A protein surface that mixes acids, bases and greasy side chains poses an awkward chemical problem: a binder has to cover the nonpolar patches without stranding the neighboring charges away from water. The site on this HIT domain-containing protein is such a surface, and the binder is an antibody Fv. All the structures and binding effects described here come from prediction rather than measurement.

The target sequence: MIGCPFCEILQNKSREIIWEDGLSFAIRDAYPISPGHTLIIPKRHVDSFWDCTQDEKMSLISGADWIKEDLQISFPSVDGWNLGVNVGAAAGQSVFHVHLHVVPRFEGDVEDPTGGVRGSMPGEANYHSA

The starting design: VH: EVQLVQSGAEVKKPGESLKISCKGSGYRFSRRYIGWVRQMPGKGLEWMGMIYPYNDEIYYSEKFKVQVTISADKSISTAYLQWSSLKASDTAMYYCARTNPSLQTALDYWGQGTLVTVSS VL: DIVMTQTPLSLSVTPGQPASISCRSSQSLLDEFFPDTLHWYLQKPGQSPQLLIYEVSNRASGVPDRFSGSGSGTDFTLKISRVEAEDVGVYYCMQQYQYPRTFGQGTKVEIK

Modelled complex:
């Protein structure tokens, strides 16, 4: 797809590809929120995760396994992980080519990590509050 | 500790073949690109190409694509740069260097260099 | 190929004084989705190059804070706020915006 930054990476090899298989590839996030923050991206231009084939979804998960193993070696102090896909503008998707985030987490990197992905809705992370 | 250790200096005649090596240790060798950089006597740095030992994917600068072969043997954590027929103009220092994807693919560790001298 | 042009090619600096090195690319490294992939390396006399600054302005591990990088698009600058004897060597900028990756010609920094 012309004008898609992830398609252009595949065509031009403009960024280092950390991992790939027949259906997907991985790069470091350009604006990482933690050390090692990585994107796993299908090679086919598909704008919604819901339109990925079953094989593409399994390729993305296989890539996440590979990247997690790699990052655990590179950053032995990693204490946790968030995995996620933003689907649609309401969920913060800004590049309409599917990308699965693999986000390493380190103890103390935020003051209160309670709720994890629930924090994508500000004020809703702590589900133990009365 | 991350180290890239290169093979020793070479003195060769034009037309001879040569294969120099770069052995990585202290990290998972197959998981990082290894680049090759030439420095001709008294000159600056030139990027020659790189290899990803995980899948043997190779990128060459067009200038060097037909002049050298880049390869790797991940079972012994070693990358190679080789010539089938050396020329006097191949006289240079050759460095290997590792990329770091967390540093936006910068070359974070460099070998000590291999001096190749080609003279008649 | 993207040509990287450094100026000056040589600097002679009194210890404790500032130094500034310019790196200019033949086409913009600016991208809507990706930061400028412009790195700086130092090759001290008799040594291999070493990473100094990555992605325009980030100091590599162990690099003193007297080194700073700035710029965008086509114009980039490396500054040394107070040059010390250990800073002598040749400084190279390098782009990784596209293949082939290319270096500037180098700027030799000497103490006078």
């Amino acid at each position: 797809m012309i004008g898609c930054p992830f398609c252009e990476i595949l065509q031009n090899k403009s960024r280092e590809i950390i991992w790939e298989d027949g259906l997907s590839f991985a790069i470091r996030d350009a604006y990482p929120i933690s050390p090692g923050h990585t994107l796993i991206i299908p090679k086919r231009h598909v704008d919604s995760f819901w339109d990925c084939t079953q094989d593409e979804k399994m390729s993305l998960i296989s890539g996440a396994d590979w990247i997690k193993e790699d990052l655990q070696i590179s950053f032995p102090s990693v204490d946790g992980w968030n995995l996620g896909v933003n689907v649609g503008a309401a969920a913060g998707q800004s590049v309409f080519h599917v990308h699965l985030h693999v986000v390493p987490r380190f103890e103390g990197d935020v003051e209160d990590p309670t709720g994890g992905v629930r924090g994508s809705m500000p004020g809703e992370a702590n589900y133990h509050s009365a | 500790e991350v180290q890239l250790v290169q093979s020793g200096a070479e003195v060769k005649k034009p037309g001879e073949s040569l294969k120099i090596s770069c052995k990585g240790s202290g990290y998972r060798f197959s998981r990082r690109y290894i680049g090759w950089v030439r420095q001709m006597p008294g000159k600056g740095l030139e990027w020659m190409g790189m290899i990803y030992p995980y899948n043997d994917e190779i990128y060459y600068s067009e200038k060097f694509k037909v002049q050298v072969t880049i390869s790797a043997d991940k079972s012994i954590s070693t990358a190679y740069l080789q010539w089938s027929s050396l020329k006097a103009s191949d006289t240079a220092m050759y460095y290997c260097a590792r990329t770091n994807p967390s540093l936006q693919t910068a070359l974070d560790y460099w070998g000590q260099g291999t001096l190749v001298t080609v003279s008649s | 190929d993207i040509v990287m042009t450094q100026t000056p090619l040589s600097l002679s600096v009194t210890p404790g004084q500032p130094a500034s090195i310019s790196c200019r690319s033949s086409q913009s490294l600016l991208d809507e989705f990706f930061p400028d992939t412009l790195h700086w390396y130092l090759q001290k006399p008799g040594q291999s190059p070493q990473l100094l600054i990555y992605e325009v302005s980030n100091r590599a591990s162990g690099v003193p804070d007297r080194f700073s990088g700035s710029g965008s698009g086509t114009d980039f600058t490396l500054k040394i706020s107070r040059v010390e004897a250990e800073d002598v060597g040749v400084y190279y900028c390098m782009q990784q915006y596209q293949y082939p990756r290319t270096f500037g010609q180098g700027t030799k920094v000497e103490i006078k």

Numbering runs sequentially along each chain. Each variant is compared with the working design, the best one so far.

The first design makes the heavy-chain swap P101Y in CDR-H3, where the proline rests against target Ile18 and Arg28. Predicted binding suffers, so the proline stays. The tyrosine cannot be placed with confidence, which may mean that this snug spot has no room for it.

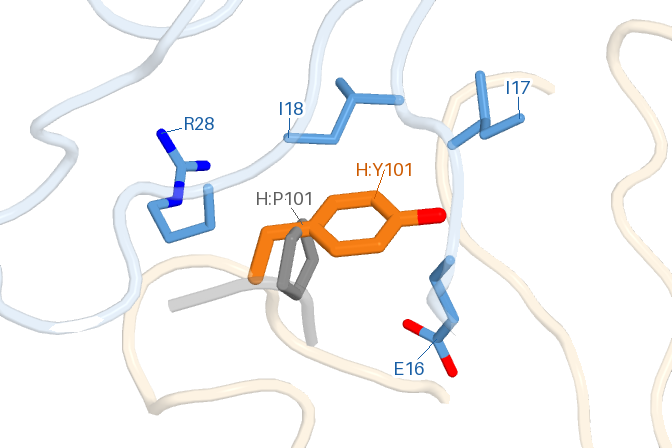
Heavy-chain P101Y is shown near target Ile18 and Arg28, with the old side chain gray, the new one orange and target residues blue. In every panel, a dashed line is a polar contact in that particular model; the description keeps to bonds found in a majority of the models.

Light-chain D31L replaces a CDR-L1 aspartate that has no lasting contact with the target. Binding-wise, the variant is predicted to be improved, and it becomes the working design. The leucine lies against target Pro5, Glu8 and Ile9, probably supplying nonpolar cover where an acid was unwelcome beside Glu8. Light-chain Glu55, Tyr97 and Gln98 also pick up target Arg15, Glu8 and Asn12, respectively, while the heavy-chain CDR-H1 arginines lose links to target Glu69 and Ser74.

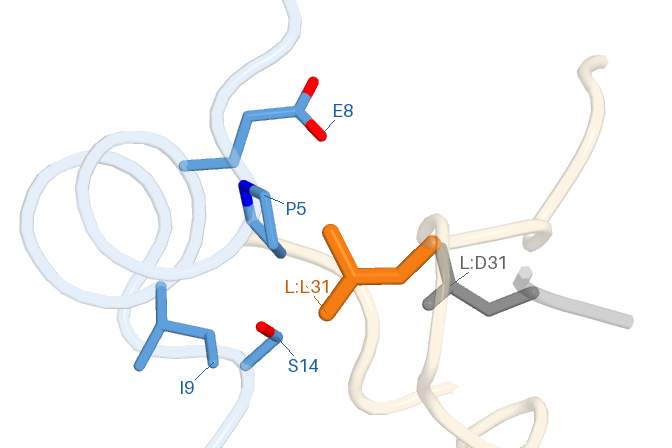
Light-chain D31L is shown with target Pro5, Glu8 and Ile9.

In CDR-L3, light-chain Arg101 hydrogen-bonds to the backbone of target Lys13. If R101D is introduced, the computed verdict for binding is impairment, and the swap is dropped. The aspartate finds no stable partner, and its negative charge may be a liability here.

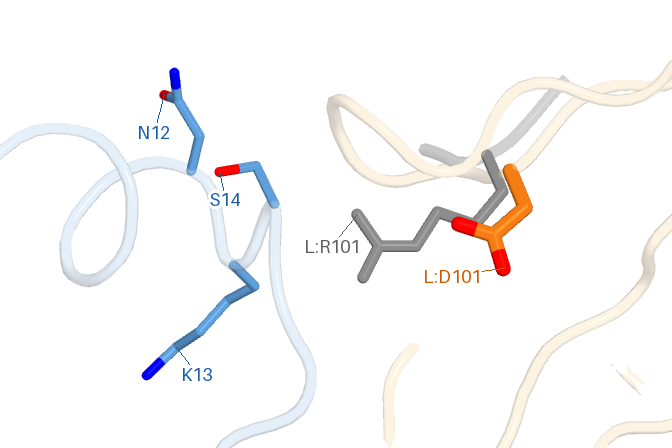
Light-chain R101D is shown with target Asn12, Lys13 and Ser14.

Light-chain F33W enlarges a CDR-L1 ring that touches target Val95. Modelled binding is essentially unaffected, so the working design stands. Tryptophan reaches target Ser94 as well, but the added contact apparently buys little.

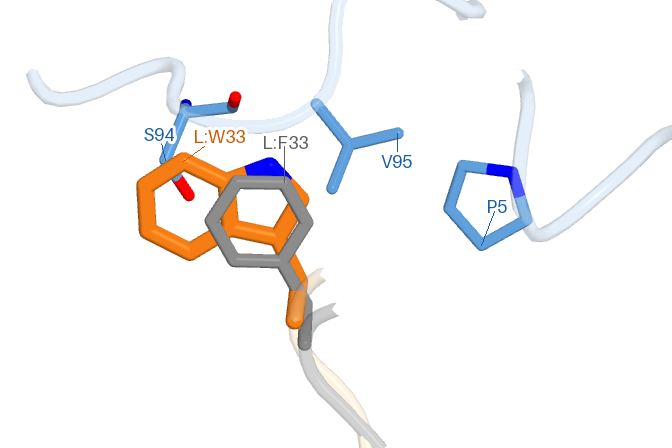
Light-chain F33W is shown with target Pro5, Ser94 and Val95.

Heavy-chain Y33R changes a CDR-H1 tyrosine that leans on target Glu16 and hydrogen-bonds to the backbone of Ile17. The variant's predicted binding is improved, and the swap is kept. Arginine preserves the backbone bond and forms a salt bridge with Glu16, likely a better match for a carboxylate than a neutral ring.

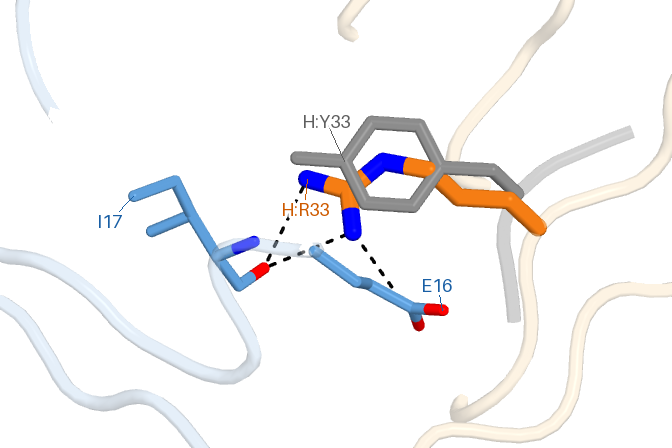
Heavy-chain Y33R is shown with target Glu16 and Ile17.

Next comes heavy-chain S102D+T105S in CDR-H3. The old serine only grazes target Arg28 and Phe75, while the threonine sits against target Arg15 and Glu16. The computed verdict is improvement, and both swaps carry forward. Heavy-chain Asp102 pairs with the charge of Arg28 and contacts Phe75, while heavy-chain Ser105 hydrogen-bonds to the backbone and side chain of Glu16. The salt bridge is a plausible contributor, but this design cannot divide the credit.

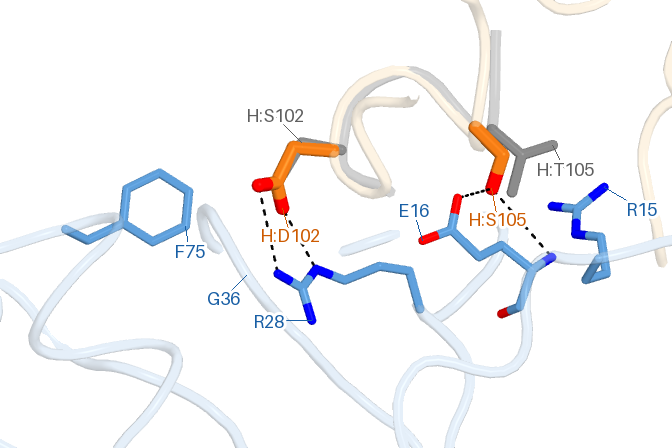
Heavy-chain S102D+T105S is shown with target Arg15, Glu16, Arg28 and Phe75.

Y52W+Y97L spans both chains. Heavy-chain Tyr52, in CDR-H2, lies on target Ile18 and bonds to its backbone; light-chain Tyr97, in CDR-L3, hydrogen-bonds to target Glu8 and Asn12. Predicted binding suffers badly, and neither swap is kept. The tryptophan spreads over target Ile17, Ile18 and Trp19 without the backbone bond, and the leucine merely brushes target Asn12 through Ser14. Heavy-chain Tyr54 also loses its hydrogen bond to target Trp66. Crowding and lost polar contacts may add up, though either swap could be responsible.

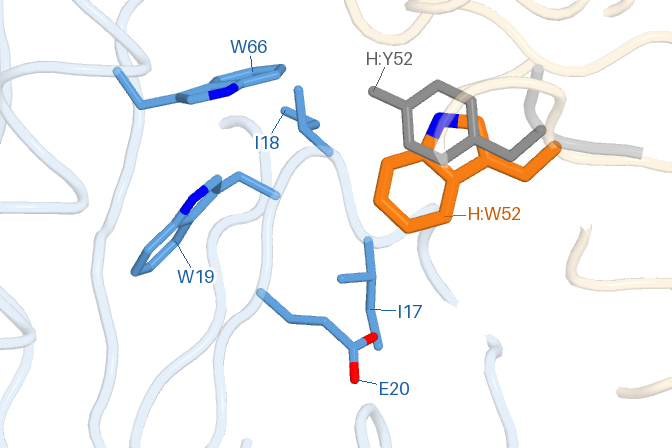
Heavy-chain Y52W is shown with target Ile17, Ile18, Trp19 and Trp66.

Light-chain R101V returns to the arginine that bonds to the backbone of target Lys13. Binding-wise, the variant is predicted to be about unchanged, and arginine stays. Valine makes no lasting target contact, so that bond looks dispensable. The earlier aspartate's penalty probably comes from its charge.

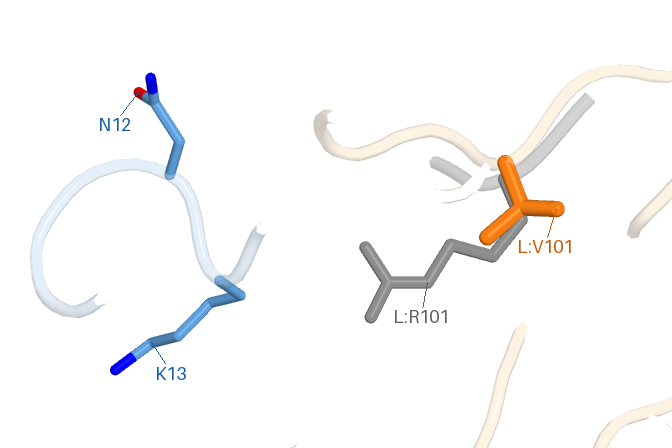
Light-chain R101V is shown with target Asn12 and Lys13.

Light-chain F33G removes the ring that touches target Val95. The modelled verdict is improvement, giving a new working design. The glycine backbone hydrogen-bonds to target Tyr31, although heavy-chain Tyr59 loses touch with target Lys13. Since a bigger ring gains nothing here, freedom to position the loop may matter more than side-chain contact.

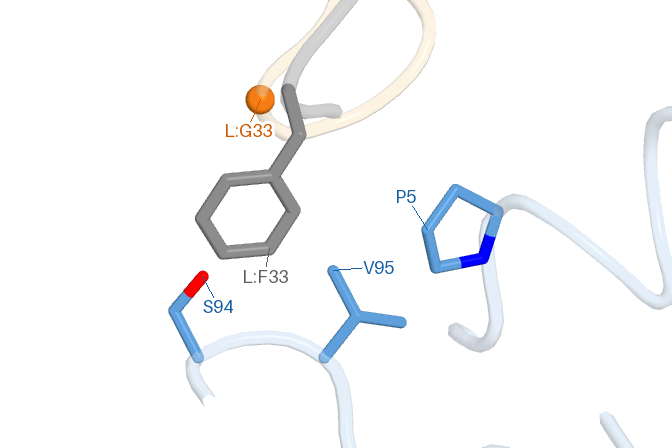
Light-chain F33G is shown with target Pro5, Ser94 and Val95.

Heavy-chain S105G strips away the serine side chain that hydrogen-bonds to target Glu16. Predicted binding improves, and glycine is adopted. It scarcely meets Glu16, but heavy-chain Pro101 now rests on that residue, and light-chain Thr37 engages target Ser14 and Arg15. The glycine's own contacts don't explain the gain; perhaps a smaller residue lets its neighbors settle closer.

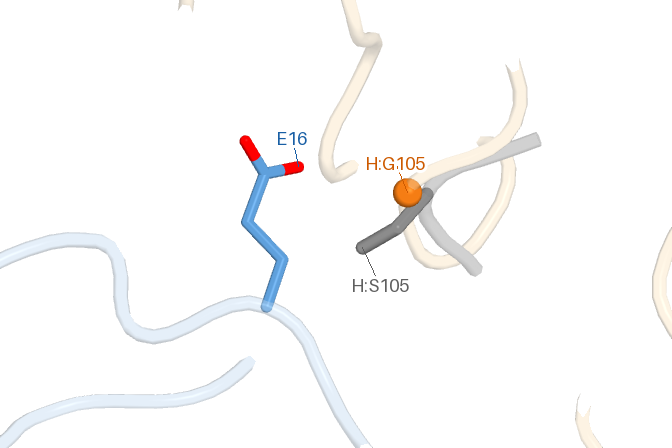
Heavy-chain S105G is shown with target Glu16.

Heavy-chain Y54N shortens a CDR-H2 residue that both lies against and hydrogen-bonds to target Trp66. Computed binding is roughly unchanged, and tyrosine remains. Asparagine hardly reaches Trp66, suggesting that this contact contributes little overall.

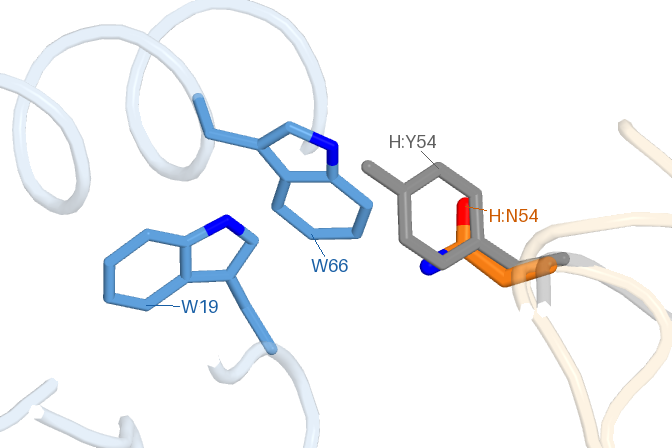
Heavy-chain Y54N is shown with target Trp19 and Trp66.

Light-chain Y99F takes the hydroxyl off a CDR-L3 ring resting on target Lys13. The predicted verdict is no real change, so the swap is set aside. Phenylalanine makes the same contact, which seems to need only the ring.

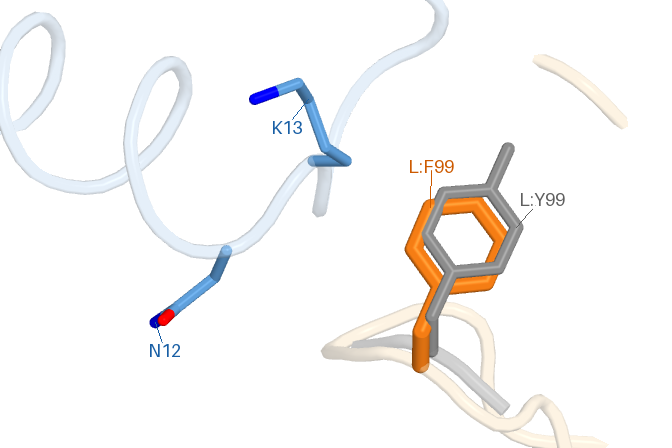
Light-chain Y99F is shown with target Asn12 and Lys13.

Light-chain P35A+Y97I alters two loops. The CDR-L1 proline touches target Tyr31 and bonds through its backbone to target Arg15, while the tyrosine bonds to target Glu8 and Asn12. Modelled binding suffers heavily, and the pair is dropped. Alanine keeps the Arg15 bond but loses Tyr31, and isoleucine contacts only target Ser14. Hydrogen bonds from light-chain Gly33, Thr37 and Gln96 vanish too, hinting at a wider disturbance that cannot be pinned on either swap.

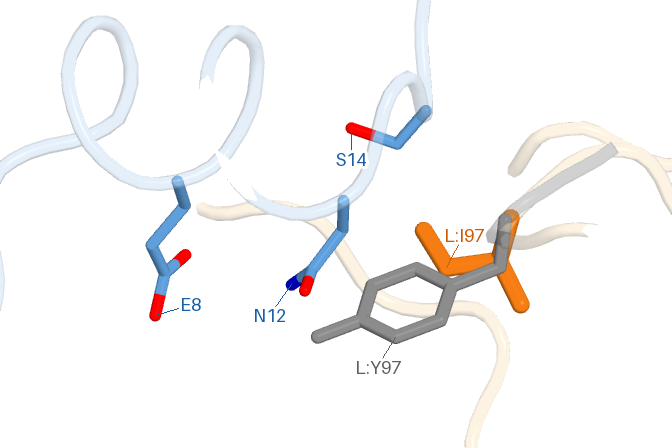
Light-chain Y97I is shown with target Glu8, Asn12 and Ser14.

Heavy-chain P101S+D102N replaces the proline nestled against target Glu16, Ile18 and Arg28, along with the aspartate that pairs with Arg28 and touches target Phe75. Predicted binding is impaired, so neither swap carries forward. Both new residues hydrogen-bond to Arg28, but the salt bridge is gone, as is the bond from light-chain Gly33 to target Tyr31. Lost charge pairing, a floppier loop, or both could account for it.

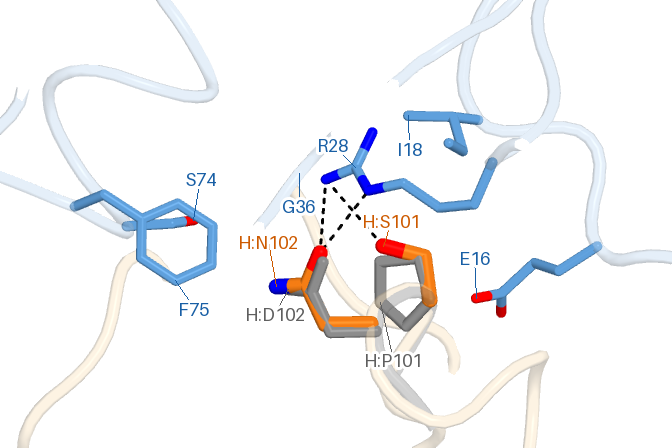
Heavy-chain P101S+D102N is shown with target Glu16, Ile18, Arg28 and Phe75.

Light-chain Y97H changes only the tyrosine that bonds to target Glu8 and Asn12. The computed verdict is no appreciable change, and tyrosine is retained. Histidine just skims those residues, and light-chain Gly33 again loses its bond. The tyrosine's hydrogen bonds thus seem unnecessary, and their loss alone is unlikely to explain the steep drops in the paired swaps at this position.

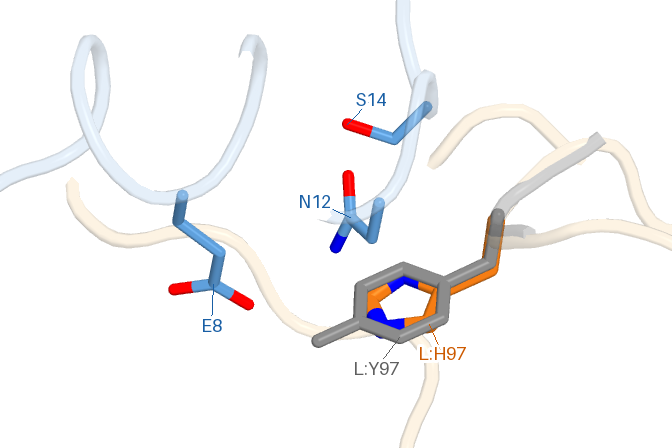
Light-chain Y97H is shown with target Glu8, Asn12 and Ser14.

The best design overall combines heavy-chain Y33R+S102D+T105G with light-chain D31L+F33G. It has a confidently modelled interface and is predicted to bind far better than the start.

Its sequence: VH: EVQLVQSGAEVKKPGESLKISCKGSGYRFSRRRIGWVRQMPGKGLEWMGMIYPYNDEIYYSEKFKVQVTISADKSISTAYLQWSSLKASDTAMYYCARTNPDLQGALDYWGQGTLVTVSS VL: DIVMTQTPLSLSVTPGQPASISCRSSQSLLLEGFPDTLHWYLQKPGQSPQLLIYEVSNRASGVPDRFSGSGSGTDFTLKISRVEAEDVGVYYCMQQYQYPRTFGQGTKVEIK

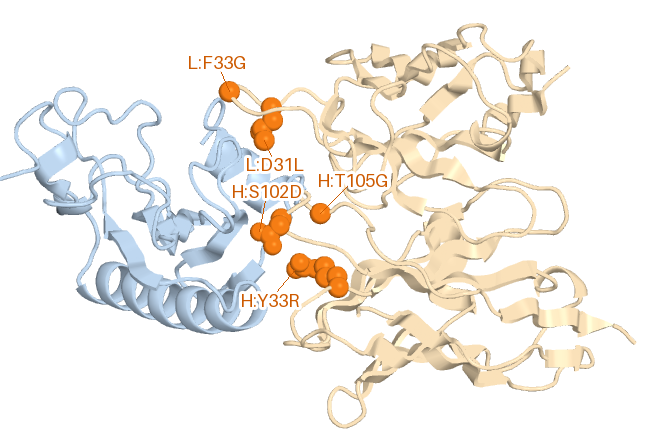
The final complex is shown with the target pale blue, the binder pale orange and side chains that differ from the start as orange spheres.

For this target, the predictions favor matched charges: arginine at heavy-chain 33 for target Glu16 and, though tested only in pairs, aspartate at heavy-chain 102 for target Arg28. Heavy-chain Arg28 and Arg31 meet the target's acidic Glu69 and Asp70 patch in the final model. The surface around target Pro5 and Ile9 suits nonpolar cover, supplied by light-chain Leu31 alongside Phe34. Loop shape appears to count too, with glycine preferred at light-chain 33 and heavy-chain 105, and proline at heavy-chain 101.

The predictions tolerate asparagine at heavy-chain 54 and, in the light chain, histidine at 97, phenylalanine at 99 or valine at 101. They disfavor an acid at light-chain 101 and a bulky ring at heavy-chain 101. On the evidence of paired swaps only, they also counsel against enlarging heavy-chain Tyr52, replacing light-chain Pro35 or putting an aliphatic side chain at light-chain 97.